Interviewer: The starting design is an antibody Fv against a copper chaperone from Actinomycetota.

Target: MSEQTYTVTGMTCDHCVRSVTEEIGGIDGVTGVVVDLPTGKVTVRSGTALDVADVRGAVEEAGYELTA

Starting design: VH: EVQLVQSGAEVKKPGASVKVSCKASGYTFTDSTIHWVRQAPGQGLEWIGYIRLRRGRITYRRKFQGRVTMTADTSTSTVYMELSSLRSEDTAVYYCARMEKGKDRPPKLDYWGQGTLVTVSS VL: DVQVTQSPSSLSASVGDRVTITCRSSQSIEDSYGFNTFSWYLHKPGKAPQLLIYEISNRYSGVPDRFSGSGSGTDFTLTISSLQPEDFATYYCQQELDFTITFGQGTKVEIK

Modelled complex:
């Protein structure tokens, strides 16, 4: 069980959470995604540690940018 | 003008597979997800799943997991849904429907294909 | 899985009547950000479903003012204030929770 928090920029709208949650939630092994829209923090729970490249790809597919 | 145009009716025997196409036009193909919904005779609408077109990510309703495959060809703006191991209860009209992707877009299935009748009979 | 019960399953009505259709979800569909992904569709034989209402109460482009949606949490209602001849059809509610879509069983509105 792993939990990691990332910082995502560009999320300025109410439905942004849906897009980010859908894309990150589609990564194999992800069991939970929590987005804090005011801060841009995204907390991801997974069975095993995720490759940051997969998380970045998912964030970019949603239309946003991973900064940390 | 947004259009989703589906392939023609199919008649199949039990145990066979069917592949239905859905060609999109009038918008940027990768700016959407395509959902598949079916209606058996005398029944309501039943959601099958969707494919996200930018990266090709796919979600299937659990009931169909293992029997359904969705693919896309971006060069022709076409989505395919293949259903295998057909049974008589798979007889239905199959629809593709668009959910627009974009910043601050509420989820809605706004454009639908005309439907494809698949008949499974011996 | 979240279940949606739509009622009535059918009704007979005359042009000009007020029609009310309800859907009840087995659990709240409100997400942690306050959104309810709930829609209504009209479906006529031989035609594709048509979106009427999205996010509970927003009329889709071109949908007449006589259609309205309301509700929250588990109980949702579609109202047709004055039924017109083109409104005889089957109506479906649709919900989404955790990116999984469920339709109600449908309500067939027939001419009296």
């Amino acid at each position: 069980m792993s939990e990691q928090t990332y910082t995502v920029t560009g999320m300025t709208c109410d439905h942004c959470v849906r897009s980010v949650t859908e894309e990150i939630g589609g990564i194999d092994g992800v069991t939970g995604v929590v987005v804090d829209l005011p801060t841009g923090k995204v907390t991801v729970r997974s069975g095993t540690a995720l490759d940051v490249a997969d998380v970045r790809g998912a964030v970019e597919e949603a239309g946003y940018e991973l900064t940390a | 003008e947004v259009q989703l145009v589906q392939s023609g009716a199919e008649v199949k025997k039990p145990g066979a597979s069917v592949k239905v196409s859905c060609k999109a036009s009038g918008y940027t193909f990768t700016d959407s997800t395509i959902h598949w919904v079916r209606q058996a005779p005398g029944q309501g609408l039943e959601w099958i799943g969707y494919i996200r077109l930018r990266r090709g990510r796919i979600t299937y309703r659990r009931k169909f997991q293992g029997r359904v495959t969705m693919t896309a060809d971006t060069s022709t703006s076409t989505v395919y849904m293949e259903l295998s191991s057909l049974r008589s209860e798979d007889t239905a009209v199959y629809y593709c429907a668009r959910m627009e992707k974009g910043k601050d877009r509420p989820p809605k299935l706004d454009y639908w294909g005309q439907g494809t009748l698949v008949t499974v009979s011996s | 899985d979240v279940q949606v019960t739509q009622s009535p399953s059918s009704l007979s009505a005359s042009v000009g009547d007020r029609v009310t259709i309800t859907c009840r979800s087995s659990q709240s569909i409100e997400d942690s950000y306050g959104f309810n992904t709930f829609s209504w569709y009209l479906h006529k034989p031989g035609k594709a479903p048509q979106l009427l209402i999205y996010e509970i109460s927003n009329r889709y482009s071109g949908v007449p003012d006589r259609f309205s949606g309301s509700g929250s949490g588990t109980d949702f209602t579609l109202t047709i204030s004055s039924l017109q001849p083109e409104d005889f059809a089957t109506y479906y509610c649709q919900q989404e929770l955790d990116f999984t879509i469920t339709f109600g069983q449908g309500t067939k509105v027939e001419i009296k």

How does it sit?

Designer: All structures and binding outcomes here are predictions, untested by experiment. Numbering is sequential along each chain; residues marked VH or VL are the binder's, the rest the target's.

In CDR-H2, VH Arg52, VH Arg54, VH Arg55 and VH Arg57 face an acidic helical patch formed by Glu22, Glu23 and Glu61. CDR-H3 and the VL loops cover the neighbouring surface around Cys13, His15 and Arg18.

Interviewer: Take VH p.Lys103Pro/VL p.Glu96Asp. The lysine grazes Gly10, Cys13 and Tyr64; the glutamate salt-bridges Arg18. Claim: this mutant is a better predicted binder. Agree or disagree?

Designer: Agree, and it becomes the working design. VH Pro103 rests against Cys16, VL Asp96 keeps the bridge, and CDR-H2 gains contacts with Glu60, Ala62 and Gly63. Proline may stiffen CDR-H3, though either mutation could be responsible.

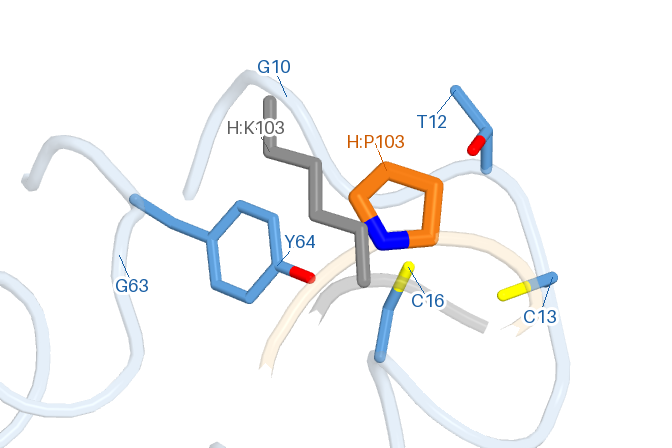
VH p.Lys103Pro near target Cys13, Cys16 and Tyr64, with the old side chain gray, the new one orange and target residues blue. These views use one predicted model apiece and draw its polar contacts as dashes; a bond that most other predictions lack is treated as absent in the text.

Interviewer: Judge VH p.Pro103Lys/VH p.Pro106Thr, replacing prolines that touch Cys16 and His15 respectively. Does predicted binding drop?

Designer: Yes, sharply, and no reliable pose emerges. Losing both prolines may leave CDR-H3 too flexible.

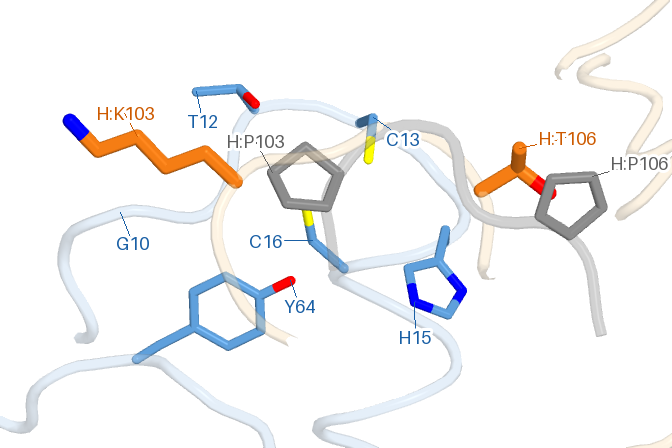
VH p.Pro103Lys/VH p.Pro106Thr near target Cys13, His15 and Cys16.

Interviewer: VH p.Arg105Glu replaces an arginine that only brushes His15. How does modelled binding compare with the working design's?

Designer: It is weaker. Glutamate also just brushes His15, while VH Gly56 loses its backbone hydrogen bond to Glu61. The charge reversal probably suits this acidic target poorly.

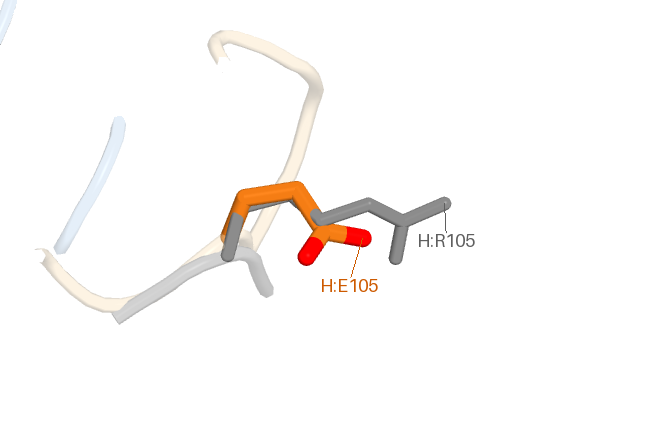
VH p.Arg105Glu, with no target residue close enough to draw.

Interviewer: In the working design, VH Lys101 salt-bridges Glu22 and Glu23. Is VH p.Lys101Arg expected to bind less well?

Designer: No, better, and it carries forward. Arginine keeps both bridges, lies against Ser19 and Glu23, and hydrogen-bonds to the Glu61 backbone, although VH Arg52 loses its Glu22 bridge. The broad guanidinium group seems to tie both target helices together.

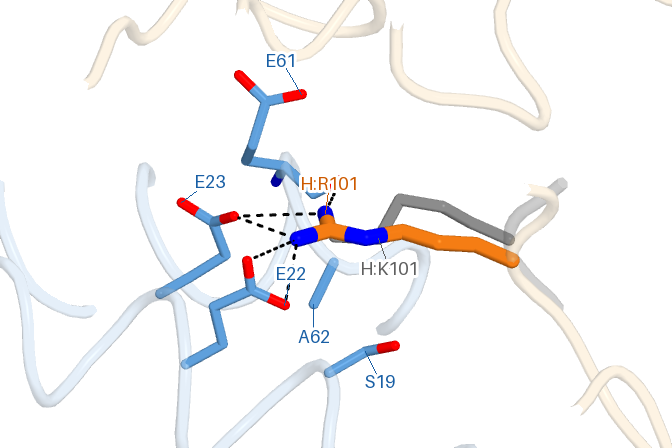
VH p.Lys101Arg among target Ser19, Glu22, Glu23 and Glu61.

Interviewer: In VH p.Tyr50Lys/VH p.Asp104Phe, the original tyrosine touches and hydrogen-bonds to Glu22, and the aspartate skims Cys13 and His15. True or false: predicted binding changes very little.

Designer: False; it improves, and both mutations are kept. VH Lys50 salt-bridges Glu22, VH Arg52 regains its bridge there, and VH Phe104 leans on Cys13. Both changes make the binder more positive, which plausibly complements the glutamates.

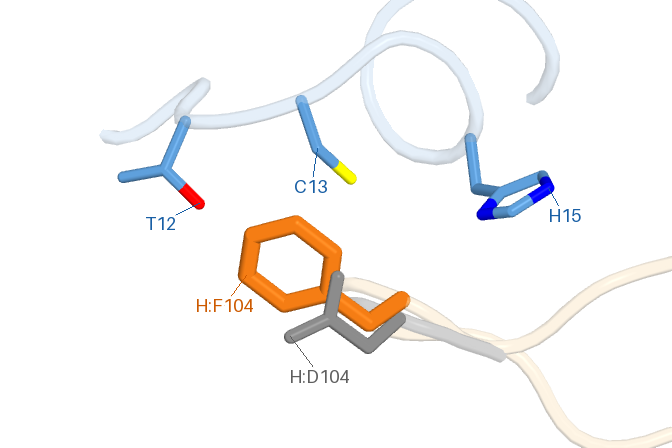
VH p.Asp104Phe beside target Thr12, Cys13 and His15.

Interviewer: Consider VH p.Arg105Ser/VL p.Phe99Tyr. The arginine grazes His15; the phenylalanine, in CDR-L3, covers Arg18, Thr21 and Glu22. Would you agree that this mutant is a better predicted binder?

Designer: I disagree; it is worse. Serine still grazes His15, but tyrosine loses Thr21, and VH Arg101 loses its Glu61 hydrogen bond. The lost charge, the added hydroxyl or both could be to blame.

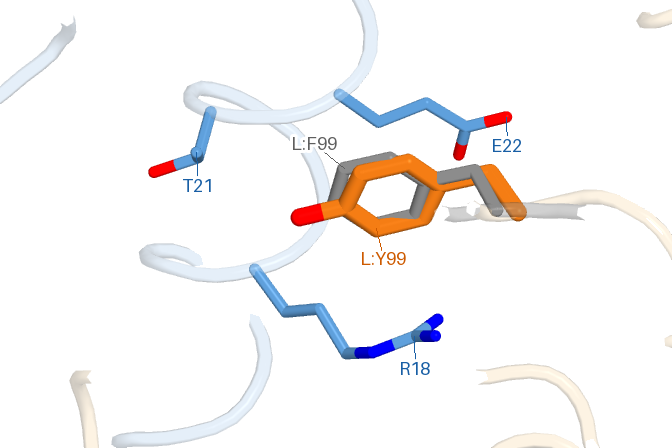
VL p.Phe99Tyr beside target Arg18, Thr21 and Glu22.

Interviewer: Judge VH p.Phe104Asp, which removes the ring lying on Cys13. Does computed binding drop?

Designer: No, it holds steady, and the working design keeps phenylalanine. Aspartate hardly reaches Cys13 or His15, so the ring looks dispensable, suggesting that VH Lys50 supplies most of the earlier paired gain.

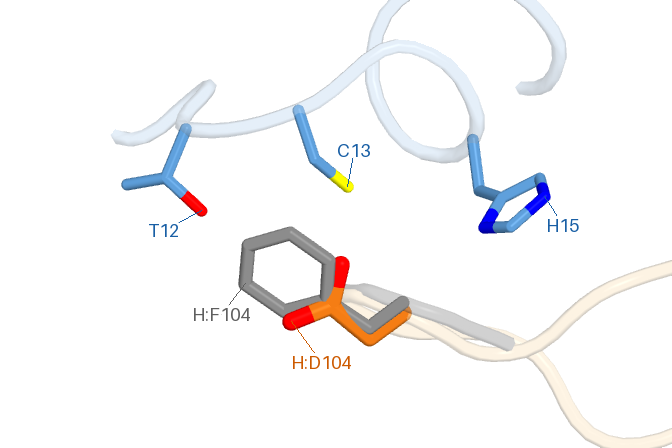
VH p.Phe104Asp near target Thr12, Cys13 and His15.

Interviewer: VH p.Lys50Arg/VL p.Phe99Lys replaces the lysine bridging Glu22 and the ring over Arg18, Thr21 and Glu22. Describe its predicted binding.

Designer: It is far weaker than the working design's, with no dependable pose to inspect. Lysine beside Arg18 might trade packing for repulsion, or the bulkier arginine might not fit.

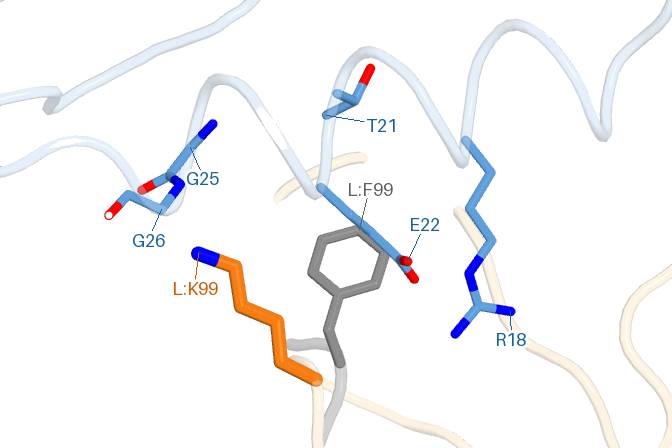
VL p.Phe99Lys near target Arg18, Thr21, Glu22 and Gly25.

Interviewer: With VH p.Phe104Asp/VL p.Asp96Glu, the outgoing residues touch Cys13 and bridge Arg18 respectively. Is the mutant predicted to bind less well?

Designer: No, about as well, and neither mutation is adopted. VH Asp104 skims Cys13 and His15, and VL Glu96 bridges Arg18. VL Glu55 loses its His15 hydrogen bond, apparently at little cost.

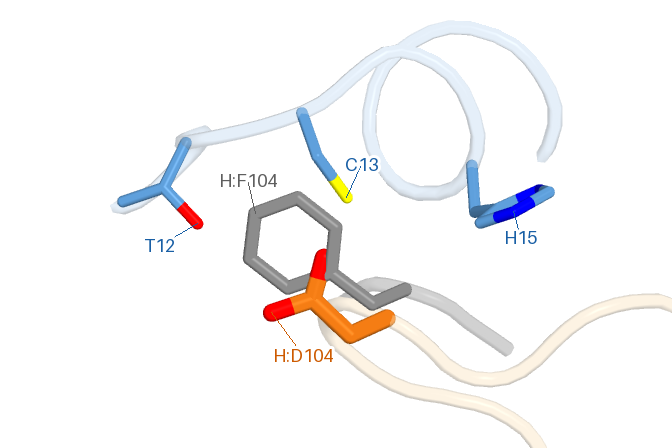
VH p.Phe104Asp with target Thr12, Cys13 and His15.

Interviewer: Take VH p.Arg54Tyr/VH p.Phe104Gln. The arginine contacts Glu61 and Gly63, with a backbone hydrogen bond to Glu61; the phenylalanine touches Cys13. True or false: modelled binding hardly changes.

Designer: False; it deteriorates greatly. Tyrosine keeps the Glu61 contacts but exchanges Gly63 for Glu60, and glutamine merely brushes Thr12, Cys13 and His15. VH Arg55 loses packing against Glu60, and VH Arg57 against Ala58. Since VH position 104 tolerates aspartate, I suspect the lost arginine, though it is not isolated.

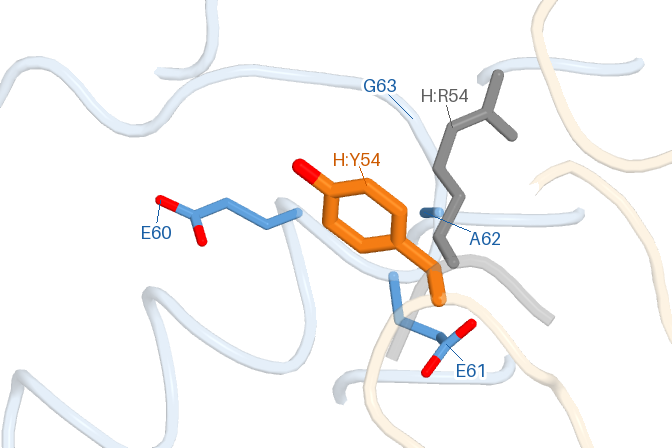
VH p.Arg54Tyr beside target Glu60, Glu61 and Gly63.

Interviewer: VH Arg52 bridges Glu22 and Glu23 and lies against Glu61. Claim: VH p.Arg52Ile is a better predicted binder. Agree or disagree?

Designer: Disagree; it is much worse. Isoleucine scarcely reaches those glutamates, and a new bridge from VH Arg57 to Glu22 does not compensate. This position appears to need length and positive charge.

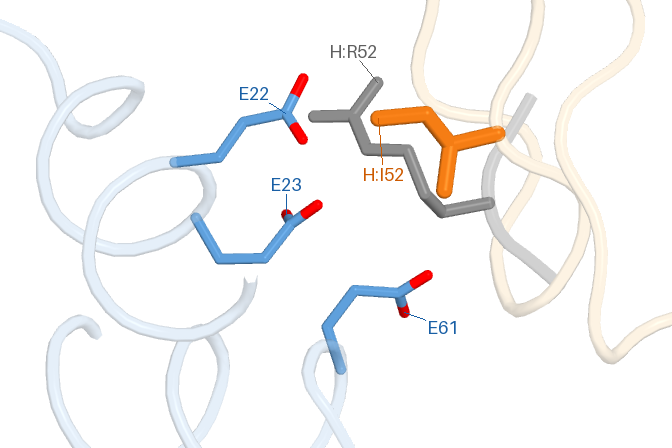
VH p.Arg52Ile facing target Glu22, Glu23 and Glu61.

Interviewer: Judge VH p.Arg57Gly/VH p.Arg101Lys. The first arginine bridges Glu23 and contacts Ala58 and Glu61; the second bridges Glu22 and Glu23 and bonds to the Glu61 backbone. Does expected binding drop?

Designer: Yes, steeply. Glycine only grazes Glu61, and lysine retains just the Glu23 bridge. Both probably loosen the link between the helices, consistent with the earlier preference for VH Arg101.

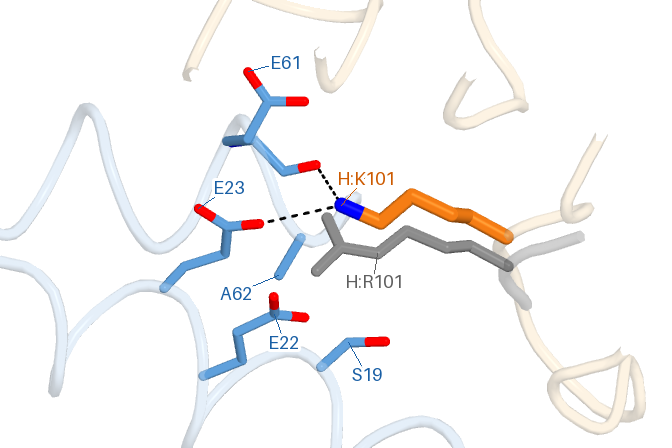
VH p.Arg101Lys among target Ser19, Glu22, Glu23 and Glu61.

Interviewer: VH p.Pro106Tyr/VL p.Phe99Ser changes the proline against His15 and the ring across Arg18, Thr21 and Glu22. How does predicted binding compare?

Designer: It is much weaker, and the complex cannot be placed with confidence. Serine may leave the helix uncovered, or tyrosine may distort CDR-H3; there are no contacts to settle it.

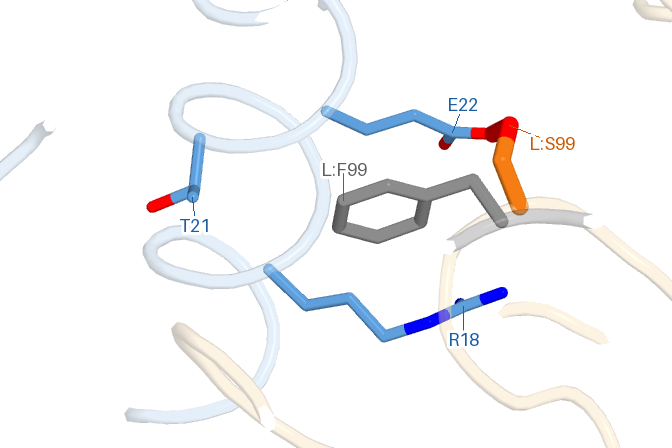
VL p.Phe99Ser near target Arg18, Thr21 and Glu22.

Interviewer: In VH p.Arg55Lys/VL p.Phe35Val, the arginine bridges Glu60 and contacts Glu61, while the CDR-L1 phenylalanine covers Val17, Arg18 and Thr21. Is this mutant expected to bind less well?

Designer: No, about equally well, so the working design stands. Lysine reproduces the arginine's contacts, and valine settles against Asp14, His15 and Arg18. Preserved charge and adaptable packing may explain the tolerance.

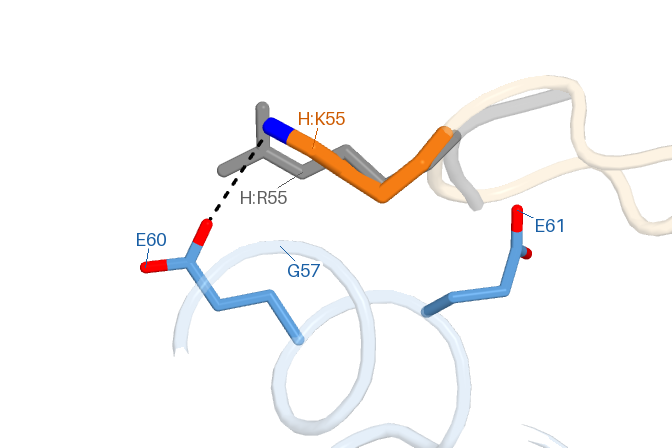
VH p.Arg55Lys beside target Gly57, Glu60 and Glu61.

Interviewer: VL Asp96 salt-bridges Arg18. True or false: VL p.Asp96Glu changes predicted binding very little.

Designer: True, and aspartate stays. Glutamate forms the same bridge, so either length seems adequate. That points to VH Pro103 as the likelier source of the first gain.

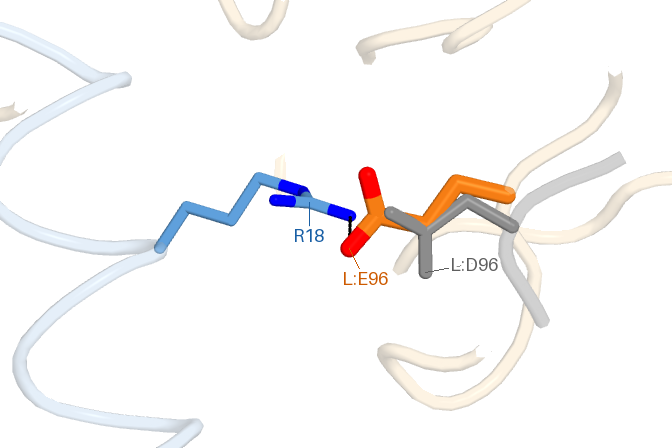
VL p.Asp96Glu facing target Arg18.

Interviewer: Which design is best overall?

Designer: The one carrying VH p.Tyr50Lys/VH p.Lys101Arg/VH p.Lys103Pro/VH p.Asp104Phe/VL p.Glu96Asp. It is predicted to bind far better than the start, with a confidently modelled interface.

Final design: VH: EVQLVQSGAEVKKPGASVKVSCKASGYTFTDSTIHWVRQAPGQGLEWIGKIRLRRGRITYRRKFQGRVTMTADTSTSTVYMELSSLRSEDTAVYYCARMERGPFRPPKLDYWGQGTLVTVSS VL: DVQVTQSPSSLSASVGDRVTITCRSSQSIEDSYGFNTFSWYLHKPGKAPQLLIYEISNRYSGVPDRFSGSGSGTDFTLTISSLQPEDFATYYCQQDLDFTITFGQGTKVEIK

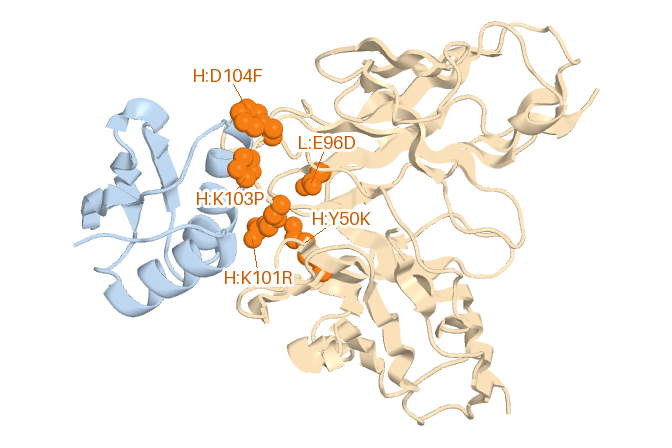
The final complex, with the target pale blue, the binder pale orange and side chains that differ from the start as orange spheres.

Interviewer: What does this target want from a binder?

Designer: The predictions chiefly favor long, positive side chains facing Glu22, Glu23, Glu60 and Glu61: lysine at VH 50, arginine at VH 52 and VH 101, probably arginine at VH 54 and VH 57, and either at VH 55.

Around His15, Cys16 and Arg18, they favor prolines at VH 103 and VH 106 and phenylalanine at VL 99, although that evidence comes from paired mutations. Either acidic residue at VL 96 can partner Arg18, and VH 104 accepts phenylalanine or aspartate.

They argue against uncharged replacements for the CDR-H2 arginines, glutamate at VH 105, removing both of those prolines and, less certainly, polar or charged substitutes at VL 99.